Engineer: The target is the DUF4468 domain-containing protein from Sphingobacterium thalpophilum: MKTLLTSIYFIVFLGFTMQSQAQTKEETIGWLKEKLSNNIMGRHNDPERFTEIRLMSVDEYKIVFVFKFKNYANEMKNMKEVLPISISSIDENGHFKYSDKVCQTTYDGNTKFENMSWLTIAPLEENIRARIEKALKHLTSIRPKIQETF

The starting binder is: MSKKKLSEEELLELFKEPIELYAKGEIQFVEALDMAKKKLKKENAFSTKYMVFFEQILQKKAP

Analyst: All structures and binding changes here are computed predictions, not laboratory measurements.

Engineer: Binder E31 packs against target M116, while S47 has no steady contact. Would E to K at position 31 and S to I at 47 strengthen the grip?

Analyst: No, the predicted grip weakens sharply, with no reliable pose. Reversing the charge near target R43 may hurt, but neither swap is isolated.

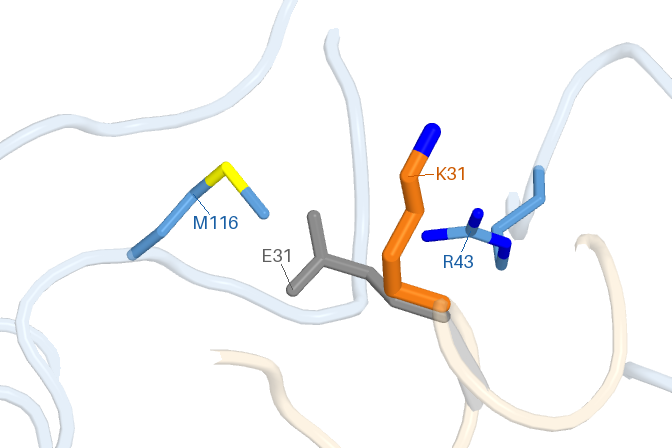
E to K at 31, overlaid on the earlier pose near target R43 and M116, with old side chains gray, new ones orange and target residues blue. Dashes in these pictures mark polar contacts in a single prediction; some don't hold up in repeat predictions, and the text doesn't count them.

Engineer: Binder F46 and T48 graze target Y72, and K61 grazes target K112. Does F to M at 46, T to P at 48 and K to E at 61 at least match the start?

Analyst: No, it falls far short in the prediction, without a dependable placement. Proline might disturb the third helix.

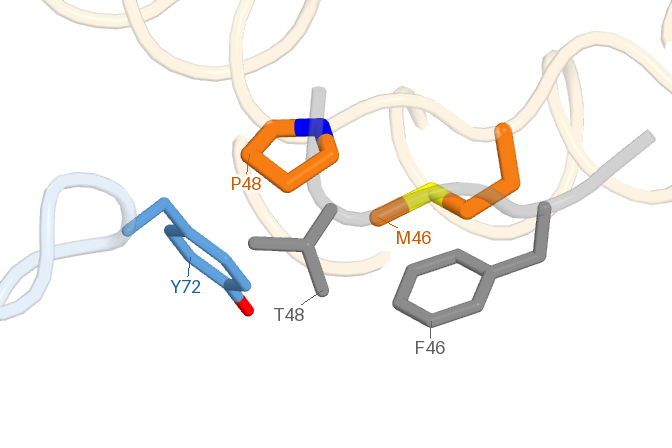
T to P at 48 and F to M at 46, beside target Y72.

Engineer: Binder loop residue Q28 hydrogen-bonds to target E114 and the M116 backbone. Would Q to L at 28, with T to Q at 48, compromise the hold?

Analyst: Unlikely; the predicted hold tightens, and this becomes the template. L28 packs against target E114, M116 and W118, while Q48 hydrogen-bonds to the Y72 backbone. Either added nonpolar contact or glutamine's longer reach could be responsible.

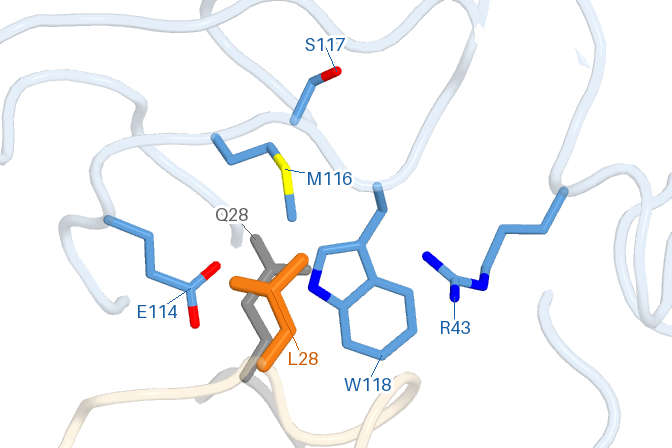
Q to L at 28, among target E114, M116 and W118.

Engineer: Binder F29 rests on target Y107 and W118, V52 on Y72 and A73, and Q48 has its new bond. Which way does binding move with F to R at 29, Q to L at 48 and V to I at 52?

Analyst: Steeply downward in the prediction, with no trustworthy pose. Arginine brings charge into an aromatic patch, and leucine cannot form that bond; either could hurt.

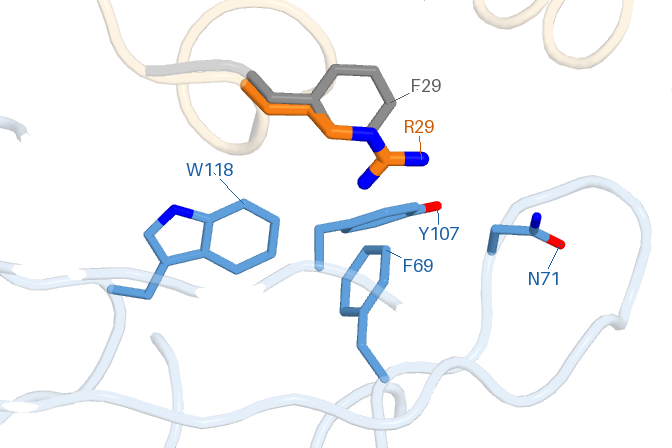
F to R at 29, overlaid on the earlier pose near target Y107 and W118.

Engineer: Next to F29, binder V30 contacts target R43, F69 and W118; binder Q59 brushes N71 and Y107. Could F to I at 29, V to Y at 30 and Q to F at 59 boost affinity?

Analyst: No, expected affinity drops greatly, and the placement is uncertain. Tyrosine may be too bulky for valine's space.

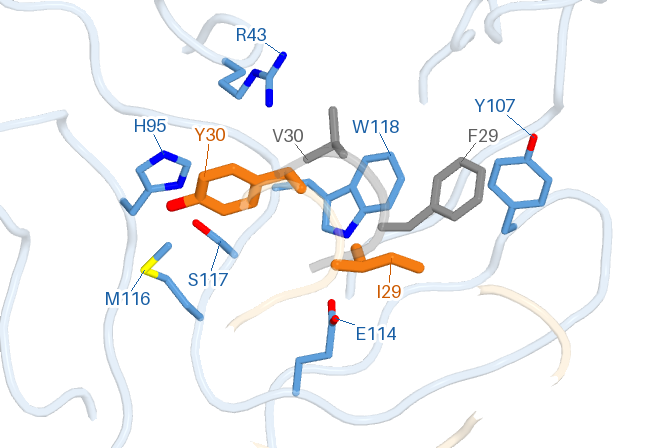
V to Y at 30 and F to I at 29, near target R43, Y107 and W118.

Engineer: At those same contacts, would F to Y at 29 and V to I at 30 strengthen the grip?

Analyst: No, the modelled grip weakens. Both keep their partners, and binder F46 gains packing on target Y72, but binder E55 loses its hydrogen bond to the A73 backbone. The contacts leave the cause unclear.

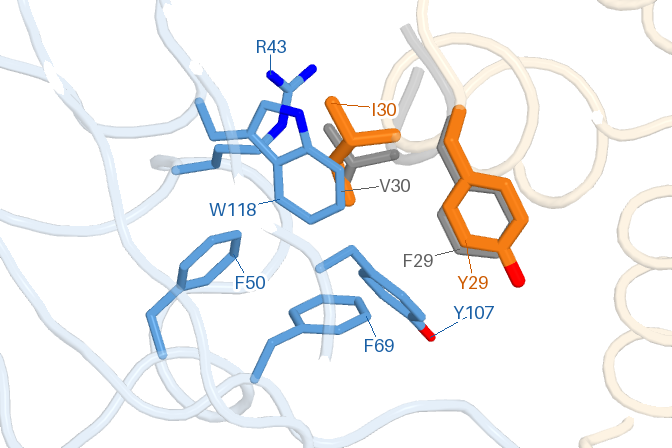
V to I at 30 and F to Y at 29, near target F69, Y107 and W118.

Engineer: Binder Q48, V52 and E55 all meet target Y72, with E55 bonding to the backbone there and at A73. Does Q to Y at 48, V to I at 52 and E to L at 55 keep up with the template?

Analyst: No, predicted binding falls far short, and no clear pose emerges. Losing the side chains that bond to this loop's backbone plausibly matters.

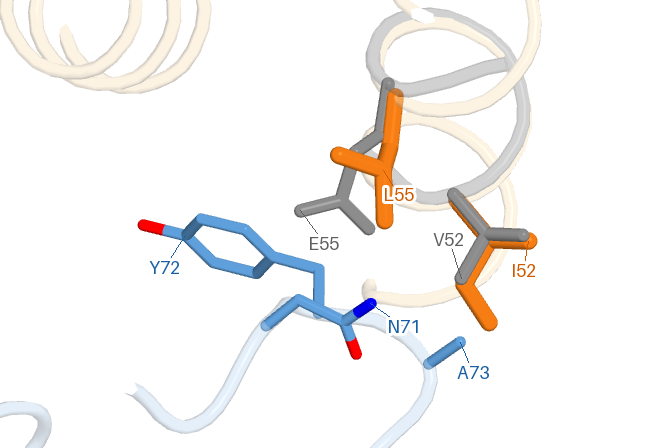
E to L at 55 and V to I at 52, overlaid on the earlier pose by target N71, Y72 and A73.

Engineer: Binder L28 touches target E114, M116 and W118, K37 pairs with D46, and M51 leans on Y72. Would L to Y at 28, K to E at 37 and M to Q at 51 compromise the hold?

Analyst: Yes, severely in the prediction, leaving the pose in doubt. Among other possibilities, E37 could repel target D46.

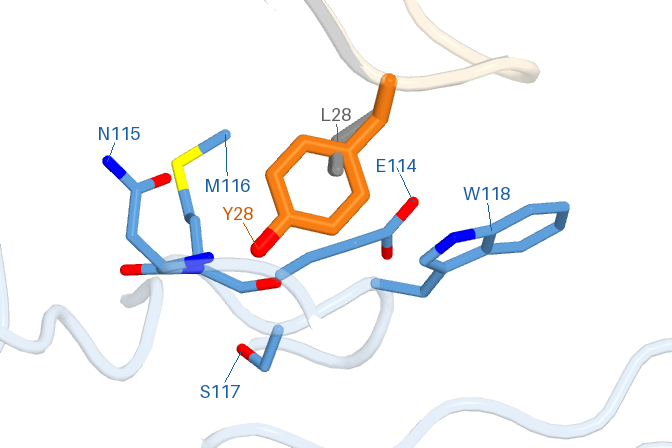
L to Y at 28, overlaid on the earlier pose near target E114, M116 and W118.

Engineer: Binder V30 packs on target R43, and D34 forms a salt bridge with it. Where does binding go with V to S at 30 and D to E at 34?

Analyst: Far downward, as modelled, with no settled placement. Serine offers less nonpolar surface, and the longer acid may misalign the bridge.

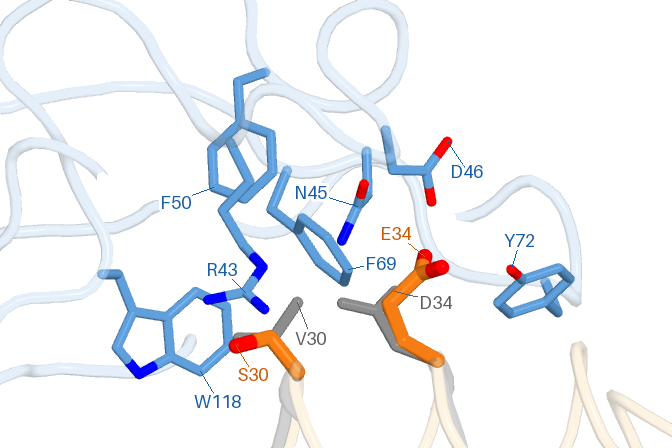
V to S at 30 and D to E at 34, overlaid on the earlier pose near target R43 and W118.

Engineer: Binder D34 also lies near negatively charged target D46, while K38 has no stable partner. Could D to Q at 34 and K to R at 38 boost affinity?

Analyst: No, predicted affinity plunges, without a credible pose. Losing the bridge to target R43 probably outweighs any relief from repulsion.

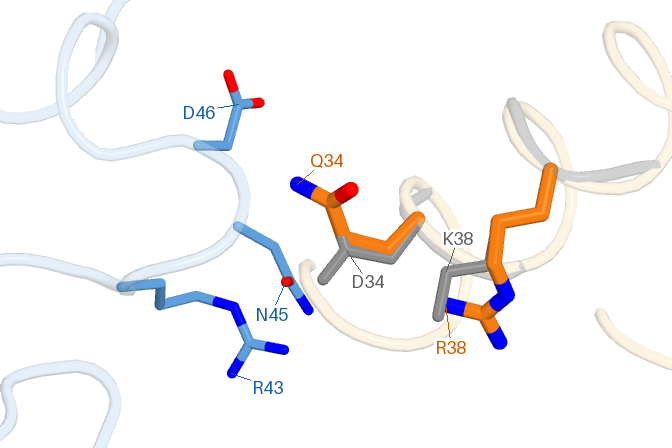
D to Q at 34 and K to R at 38, overlaid on the earlier pose near target R43 and D46.

Engineer: Binder L28 and F29 both pack on target W118. Would L to N at 28, F to Y at 29 and K to E at the free position 38 strengthen the grip?

Analyst: Yes, the predicted grip strengthens, making this the template. N28 packs on target E114 and restores the M116 backbone bond, Y29 keeps Y107 and W118, and E38 stays free. Binder Q48 gains packing on Y72, though V30 loses F69 and E55 its A73 bond. Y29 also appeared in a weaker mutant, so no single swap earns the credit.

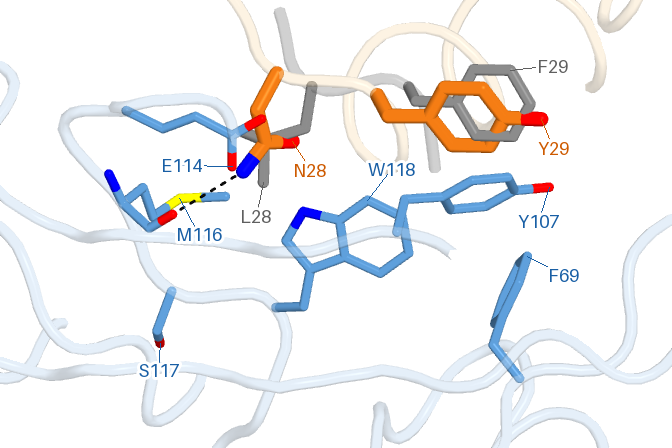
L to N at 28 and F to Y at 29, near target Y107, M116 and W118.

Engineer: Binder N28 and E31 meet target M116, and D34 bridges to R43. Does N to M at 28, E to M at 31 and D to F at 34 match the template?

Analyst: No, it is predicted to fall far short. M28 packs much as leucine did, M31 only skims target R43 and M116, and F34 rests on N45. The new packing apparently cannot replace the lost polar interactions.

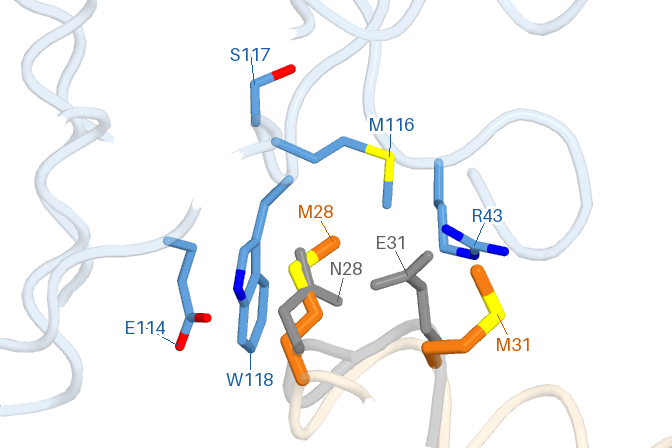
N to M at 28 and E to M at 31, near target R43, M116 and W118.

Engineer: Binder Y29 sits on target Y107 and W118, E31 on M116, and K37 grazes Y72. Would Y to M at 29, E to I at 31 and K to L at 37 compromise the hold?

Analyst: Yes, the computed hold loosens greatly. M29 keeps both partners, I31 adds target H95, and L37 packs on Y72, but binder Q48 and V52 lose packing on Y72 and A73, respectively. Touching the same residues may not replace an aromatic ring.

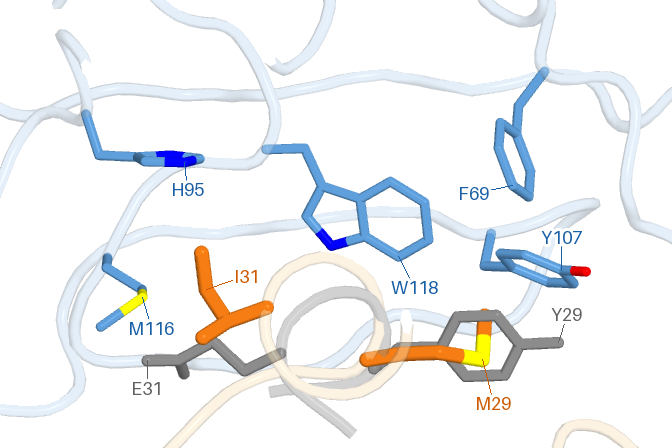
Y to M at 29 and E to I at 31, near target H95, Y107, M116 and W118.

Engineer: Take those two positions again, plus binder M51 on target Y72. Which direction for Y to I at 29, E to V at 31 and M to I at 51?

Analyst: Sharply downward in the prediction, with an unresolved pose. All are beta-branched residues, which may suit these helices poorly.

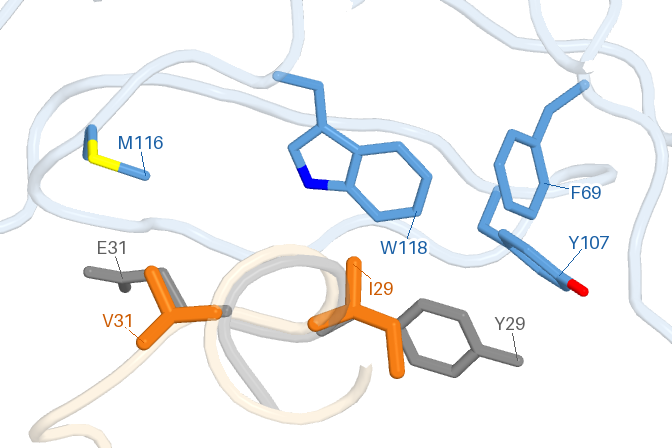
Y to I at 29 and E to V at 31, overlaid on the earlier pose near target Y107, M116 and W118.

Engineer: Binder Y29 and V30 share target W118. Could Y to F at 29 and V to F at 30 boost affinity?

Analyst: No, expected affinity falls heavily, and no convincing pose remains. F29 served in earlier templates, so bulk at 30 is the likelier cause.

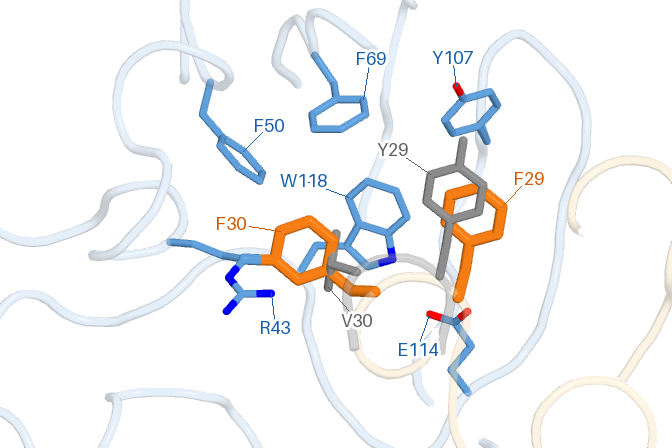
V to F at 30 and Y to F at 29, near target R43, Y107 and W118.

Engineer: Binder E31 contacts target M116, and K41 has no lasting partner. Would E to F at 31 and K to I at 41 strengthen the grip?

Analyst: No, the predicted grip weakens. F31 still meets M116 and I41 stays free, but binder G25 loses its bond to target K101 and Y29 leaves Y107, suggesting a shifted fit.

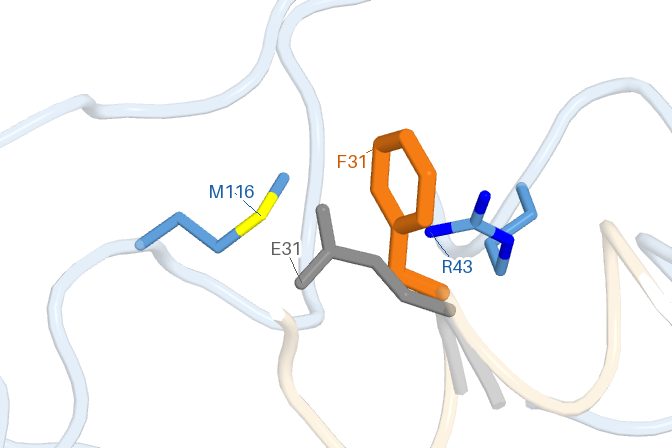
E to F at 31, near target R43 and M116.

Engineer: Which design is best overall, and what does this target want?

Analyst: The template carrying N28, Y29, E38 and Q48, with a confidently modelled interface and far better predicted binding than the start: MSKKKLSEEELLELFKEPIELYAKGEINYVEALDMAKEKLKKENAFSQKYMVFFEQILQKKAP

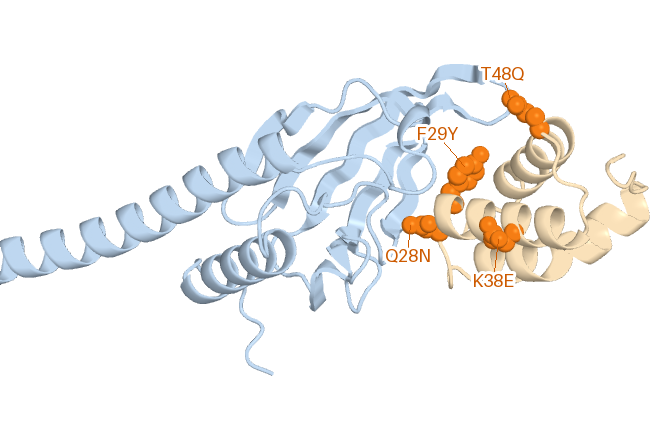
The final complex, with the target pale blue, the binder pale orange and side chains changed from the start as orange spheres.

The predictions favor an aromatic residue at binder position 29 against target Y107 and W118, compact valine at 30, glutamate at 31 beside M116, and aspartate at 34 pairing with R43. Position 28 accepts leucine packing or asparagine bonding to the M116 backbone. Around target Y72, they favor nonpolar binder L33, M51 and V52, with Q48 and E55 bonding to its backbone. Binder G25 and P63 hold the edges at target K101 and K112.

Since the swaps came in groups, the cautions are inferences: avoid bulk at 30, nonaromatic residues at 29, and trading away the acids at 31, 34 and 55.